Client: My target is the N-acetyltransferase YedL from Bordetella: MELETAYWDGELVIAVQPREARMSHWIHAPRAWRSLDGQMLFDLTDSDWDLYGVSGDDEDCLVLALRRYPGAGPLVRLTIARGSLDMHLEGRSLPADDLLQQLQAWTDA

My starting antibody Fv is: VH: EVQLVESGGGVVQPGRSLRLSCAASGFTFSNRFMHWVRQAPGRGLEWVAVIDFGSGKTHYVDSVKGRFTISRDNSKNTLYLQMNSLRAEDTAVYFCASPKYPGDPNLEYWGQGTLVTVSS VL: DIQMTQSPSSLSASVGDRVTITCRASQSVEIYLNWYQQKPGKAPNLLIFAVDFLQSGVPSRFSGSGSGTEFTLTISSLQPEDFAAYYCLQTYSSSWTFGQGTRLEIK

Structure prediction before any mutation:
């Protein structure tokens, strides 16, 4: 079961695959795409990465708080620019389809 | 536009029952954890209960276990709190609250609350 | 249950002041710590989630820090609209706990 949220009048869609970890704390593996043509920005749905929260959704960028579950590691900030949908992981520009590799490197640091 | 509207508050005697409702609109109710949070007059916030959207599992603050039952009707977009064996210490404004995103713990949507007064 | 203790319980400050509010947990809550603001007669408003993630629409003068058992909310330059009650909330356990609150008043 995927749960979808649209941002910026439907320009960006983020879907999560929920699985239960605790009563008040579900794990939600995300994927995201451009609504107009379905172009995928990233797909983490087969990973241990959780979309813990979202901020900035009324601004010119969206900030996704990502967490690897299980673990007590720090949250990682993924920024997506309105319009261009350019992505930055902790301020560094991401190559296309590189998110999972960069997140793995973050975990190993 | 998101709205959470509580109803069912009122004045009741100790030992009696009340049922609160929270009508939700402007978001997908059926995939959100739903919470009750209360605030006694002039006092701080107290989390009361949660119900999940998948398994229907519930959790309660210890002071209400066995007396209060949280439930939901997804076909009516409505959250409920059945409050039995009411005590004076249950006097409070009761808020329903919801996260903005499915399953997250960050309560962004709040109703304006409904007042429950338990007194003789 | 995890106990959440805020300090101070109340605080008087002037516009432009830097204000710090502390929240202590009786056991580690890791990063599962939120901050709420509440104005009289209103519902609470989420300021910060996961210790230091600023909620959309919240001014950048608000910031959070800490981990484990000790957390702080900082307002770098107090504005008239910031006079309110502030609450921390742990969401680590299945039974959530607010701090008792901090009332911030105009001096």

Where do they meet?

Consultant: Every structure and binding effect we discuss is computed, not measured. Numbering is sequential along each chain; antibody residues carry VH or VL, and all others are the target's. The Fv lies across the target's strands, with VH near Leu3, Trp26 and His28, and VL near Leu75 and Arg77. Both chains reach Tyr52.

Client: VL Ile31, in CDR-L1, rests against Leu75. How does binding shift, if at all, with VL Ile31→Val?

Consultant: Predicted binding shifts upward, so this becomes the parent sequence, the one we build on. Valine only grazes Leu75, and the contacts don't explain the gain.

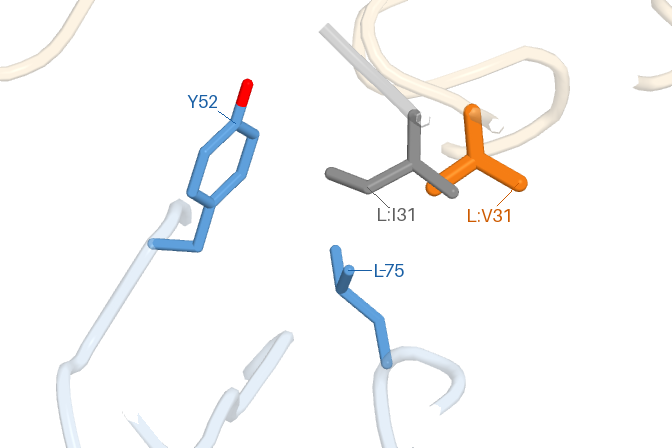
VL Ile31→Val beside Tyr52 and Leu75, with the old side chain gray, the new one orange and target residues blue. Only one of the repeated predictions is pictured each time, with dashes for its possible hydrogen bonds; some don't hold up in repeat predictions, and the text doesn't count them.

Client: VH Phe53, in CDR-H2, lies against Trp26. Would VH Phe53→Tyr bind any differently?

Consultant: Yes, more strongly by prediction, and we keep it. Tyrosine contacts Leu3 and hydrogen-bonds to His28, which loses its bond to the VH Pro102 backbone. The added hydroxyl probably gives the ring a polar anchor.

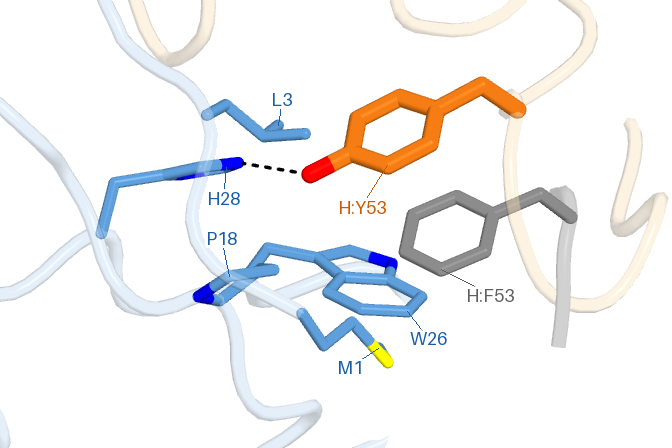
VH Phe53→Tyr with target Leu3, Trp26 and His28.

Client: VH Phe33 in CDR-H1 touches Trp26, and VH Pro102 in CDR-H3 touches Leu3. Does VH Phe33→Lys with VH Pro102→Leu outperform the parent sequence?

Consultant: No, it is predicted to underperform, so we drop it. Leucine reaches Leu3, Val16 and His28, but lysine hardly meets Trp26. Lost aromatic packing may be the cost, though neither change is isolated.

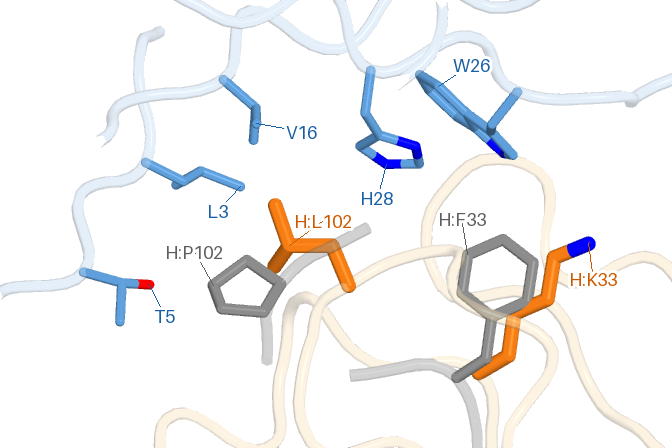
VH Pro102→Leu and VH Phe33→Lys with target Leu3, Val16, Trp26 and His28.

Client: VH Phe33 meets Trp26, VH Tyr53 meets Leu3 and His28, VH Ser55 skims Glu20 and Trp26, and VH His59 hydrogen-bonds to Ser24. Suppose I say VH Phe33→Trp, VH Tyr53→Gln, VH Ser55→His and VH His59→Asn together impair recognition. True?

Consultant: True, predicted recognition suffers, and the parent sequence stays. Tryptophan still meets Trp26, but glutamine only brushes Leu3 and Pro18, and the histidine and asparagine find no lasting partner. Losing the His28 and Ser24 bonds plausibly contributes.

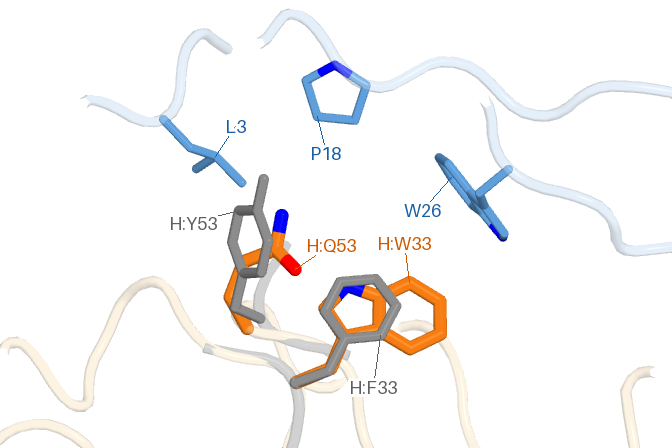
VH Tyr53→Gln and VH Phe33→Trp near target Leu3, Pro18 and Trp26, with the old binder laid onto the new pose.

Client: VH Pro102 contacts Leu3, while VH Asn106 grazes Tyr52 and Gly53. Consider VH Pro102→Val with VH Asn106→Gly. Does that raise, lower or preserve binding?

Consultant: It roughly preserves predicted binding, and we don't adopt it. Valine leans on His28 instead, and glycine makes no stable contact. This looks like an even trade.

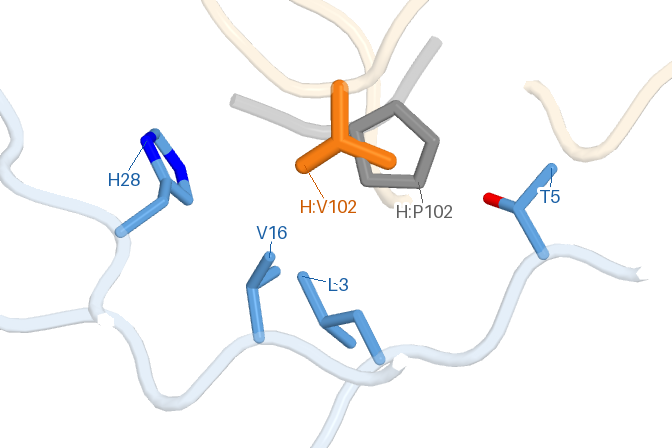
VH Pro102→Val with target Leu3, Val16 and His28.

Client: VH Asp104 skims Tyr52 through Val54, and VL Phe53 in CDR-L2 nestles among Val63, Ala65, Leu75 and Arg77. How does binding shift with VH Asp104→Gly plus VL Phe53→Asn?

Consultant: Sharply downward in the prediction, so both are discarded. The Fv repositions, glycine forms a backbone hydrogen bond with Leu51, and asparagine bonds to Arg77. I suspect these cannot replace a ring covering a largely hydrophobic patch, although glycine may also loosen CDR-H3.

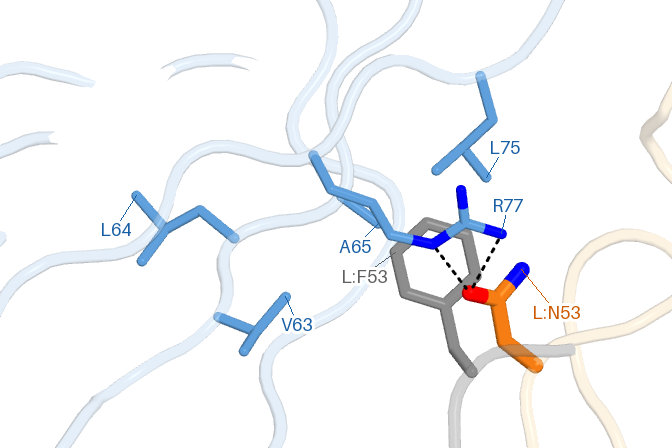
VL Phe53→Asn with target Val63, Ala65, Leu75 and Arg77.

Client: VH Lys57 pairs with Glu20; VH Tyr101 touches Thr5, Tyr7, Val54 and Asp57; VH Gly103 brushes His28, Leu51 and Tyr52; VL Tyr32 meets Tyr52 and Arg67. Would VH Lys57→Arg, VH Tyr101→Val, VH Gly103→His and VL Tyr32→Glu together bind differently?

Consultant: Yes, more weakly as modelled, so none is kept. Arginine retains the Glu20 salt bridge, histidine meets His28, and glutamate pairs with Arg22 and Arg67, but valine holds only Val54. The new charge pairs may not repay the loss of both aromatic rings.

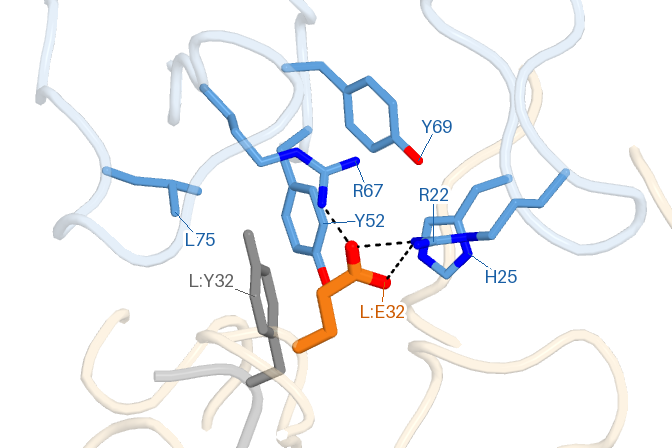
VL Tyr32→Glu with target Arg22, His25, Tyr52 and Arg67.

Client: Besides their packing, VH Tyr101 hydrogen-bonds to Asp57 and VL Tyr32 to Arg67. Does VH Tyr101→His with VL Tyr32→Leu outperform the parent sequence?

Consultant: Yes, it is predicted to, and both carry forward. Histidine hydrogen-bonds to Tyr7 and keeps Val54, while leucine still lies against Tyr52 and Arg67. VL Glu30 gains a salt bridge to Arg67. The pair seems to preserve packing while polar partners rearrange, but I can't divide the credit.

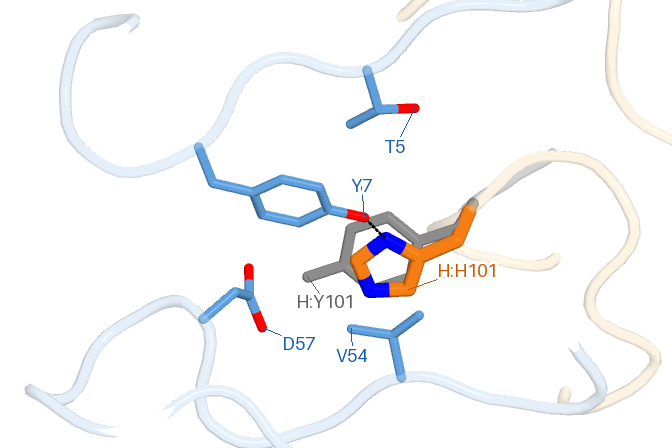
VH Tyr101→His with target Thr5, Tyr7, Val54 and Asp57.

Client: VH Gly54 has no regular partner, and VH Asp104 only skims Tyr52 through Val54. Suppose I say VH Gly54→Leu with VH Asp104→Thr impairs recognition. True?

Consultant: Not true; predicted recognition improves, and this is the new parent sequence. Leucine covers Pro18 and Trp26, threonine settles along Leu51, Tyr52 and Gly53, and the VH Gly103 backbone bonds to His28. Either change could help by putting an uncharged side chain on underused surface.

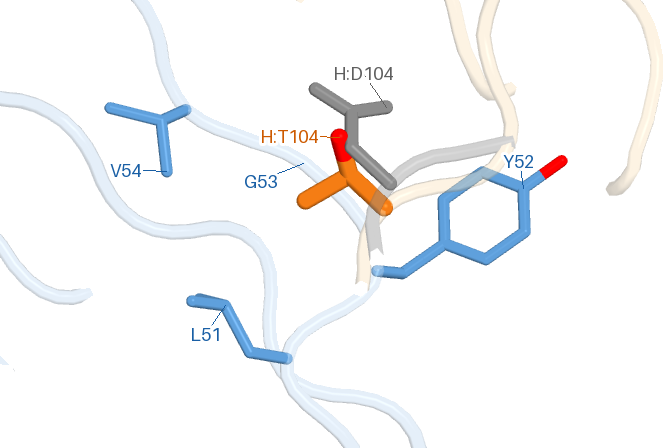
VH Asp104→Thr with target Leu51, Tyr52, Gly53 and Val54.

Client: VL Asp52 holds Arg77 through a salt bridge and a backbone hydrogen bond. Consider VL Asp52→Asn. Does it raise, lower or preserve binding?

Consultant: It essentially preserves computed binding, and we stay with aspartate. The backbone bond survives without the salt bridge, suggesting the charge adds little.

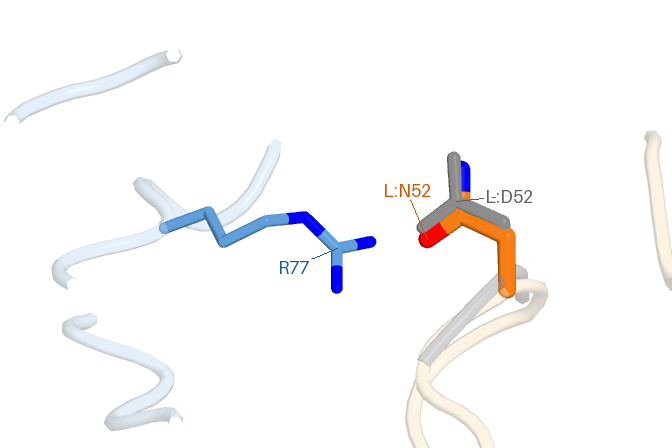
VL Asp52→Asn with target Arg77.

Client: VH Pro102 touches Leu3, VH Asn106 and VL Thr91 hydrogen-bond to Tyr52, and VL Glu30 meets Arg67 and Ala72. How does binding shift with VH Pro102→Leu, VH Asn106→Leu, VL Glu30→Gly and VL Thr91→Asp?

Consultant: Upward, by prediction, and all four are kept. VH Leu102 retains Leu3, while VH Leu106 and VL Asp91 press against Tyr52, the aspartate also hydrogen-bonding to it. The Arg67 salt bridge goes, but VL Val31 gains a backbone bond with Ala72. A closer fit around Tyr52 and Ala72 may explain it. VH Leu102 also appears in a rejected design, so its own worth is unclear.

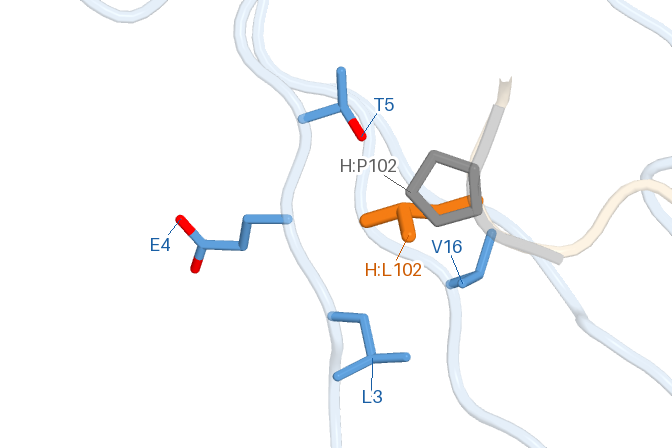
VH Pro102→Leu with target Leu3, Glu4, Thr5 and Val16.

Client: VL Leu32 now sits against Tyr52, Ala72 and Leu75. Would VL Leu32→Ser bind any differently?

Consultant: Yes, far more weakly in the prediction, so leucine stays. Serine hydrogen-bonds to Arg67, but the packing disappears, along with the VL Val31 bond to Ala72. This position appears to need nonpolar bulk.

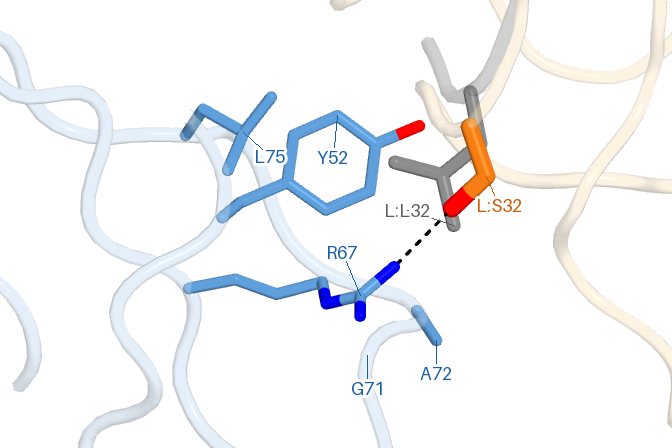
VL Leu32→Ser with target Tyr52, Arg67, Ala72 and Leu75.

Client: VH Phe33 contacts Trp26, and the VH Gly103 backbone bonds to His28. Does VH Phe33→Ile with VH Gly103→Met outperform the parent sequence?

Consultant: No, it is predicted to underperform badly, and we drop it. Methionine reaches Leu3, Val16 and His28 without that backbone bond, and isoleucine loses Trp26. The missing ring, a crowded CDR-H3, or both could be responsible.

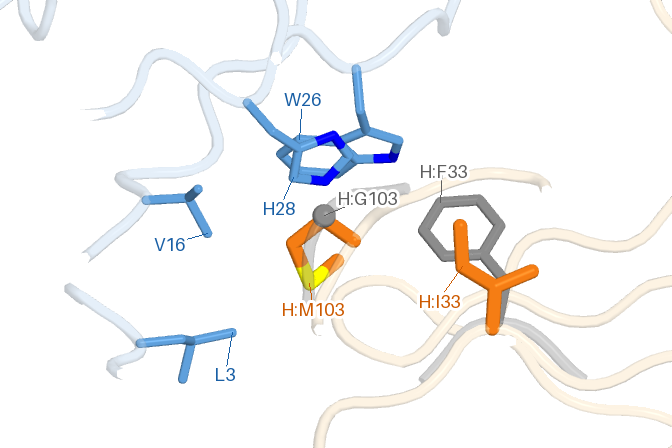
VH Gly103→Met and VH Phe33→Ile with target Leu3, Val16, Trp26 and His28.

Client: VL Ala50, in CDR-L2, touches Tyr52 and Leu75. Suppose I say VL Ala50→Asn impairs recognition. True?

Consultant: True, predicted recognition falls steeply, so alanine stays. Asparagine touches the same residues, but Tyr52 loses its hydrogen bond from VL Asn34 and its contact with VL Phe49. A larger, polar group probably disturbs a tight fit.

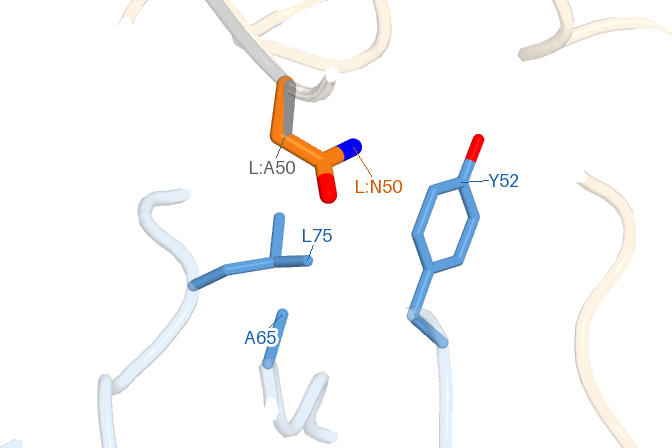
VL Ala50→Asn with target Tyr52, Ala65 and Leu75.

Client: VH Tyr53 lies against Leu3 and His28, hydrogen-bonding to the latter. Consider VH Tyr53→Val. Does it raise, lower or preserve binding?

Consultant: It greatly lowers predicted binding, and we retain tyrosine. Valine makes no lasting contact, presumably because it is too short, and it has no hydroxyl to offer His28.

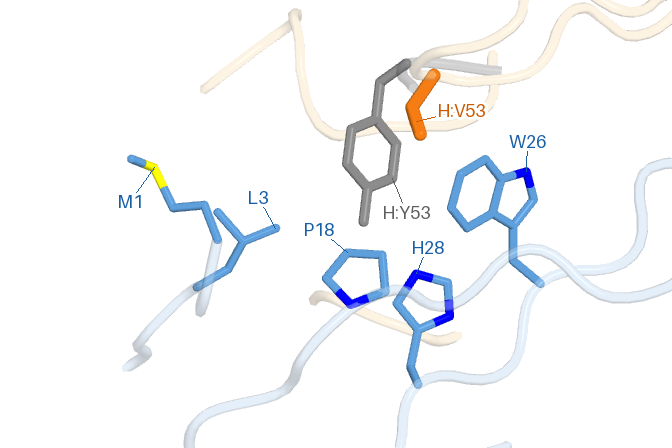
VH Tyr53→Val with target Leu3, Trp26 and His28.

Client: VH Asp52 bonds to Trp26, VH Tyr53 holds Leu3 and His28, VL Gly30 grazes Ala72, and framework VL Phe49 covers Tyr52, Gly53 and Ser55. How does binding shift with VH Asp52→Trp, VH Tyr53→Asn, VL Gly30→Ile and VL Phe49→Gln?

Consultant: Far downward, as computed, so the parent sequence stands. The Fv cannot be placed reliably, which leaves no new contacts to interpret. Removing aromatic contacts from both chains is a plausible cause.

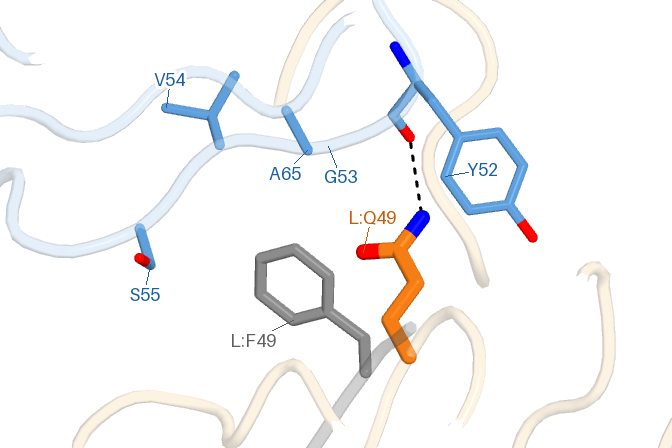
VL Phe49→Gln with target Tyr52, Gly53, Val54 and Ser55.

Client: Which design is best overall?

Consultant: The current parent sequence, with a confidently modelled interface and far better predicted binding than the start: VH: EVQLVESGGGVVQPGRSLRLSCAASGFTFSNRFMHWVRQAPGRGLEWVAVIDYLSGKTHYVDSVKGRFTISRDNSKNTLYLQMNSLRAEDTAVYFCASPKHLGTPLLEYWGQGTLVTVSS VL: DIQMTQSPSSLSASVGDRVTITCRASQSVGVLLNWYQQKPGKAPNLLIFAVDFLQSGVPSRFSGSGSGTEFTLTISSLQPEDFAAYYCLQDYSSSWTFGQGTRLEIK

Its VH carries Phe53→Tyr, Gly54→Leu, Tyr101→His, Pro102→Leu, Asp104→Thr and Asn106→Leu. Its VL carries Glu30→Gly, Ile31→Val, Tyr32→Leu and Thr91→Asp.

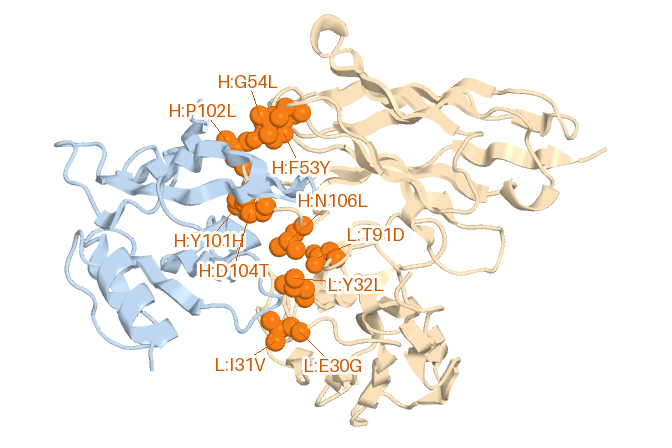
The whole final complex, target pale blue and binder pale orange, with side chains that differ from the start as orange spheres.

Client: So what does this target want from a binder?

Consultant: The predictions favor a snug, mostly nonpolar enclosure of Tyr52 and Leu75, with a hydrophobic side chain like VL Leu32 and a small one like VL Ala50. At Leu3 and His28 they favor VH Tyr53, a ring that can hydrogen-bond. Single changes support all three, and also favor VL Val31 over isoleucine.

Grouped changes point, less certainly, to aromatic VH Phe33 against Trp26, aromatic VL Phe53 over Val63 and Leu75, and compact VH Gly103 beside His28. They also suggest uncharged packing from VH Leu54, VH Thr104 and VH Leu106.

The predictions disfavor replacing well-seated nonpolar side chains with short or polar ones, and crowding Tyr52. They give little reason to chase salt bridges: the one to Arg77 appears dispensable, and designs that trade packing for new bonds to the target's arginines fare worse.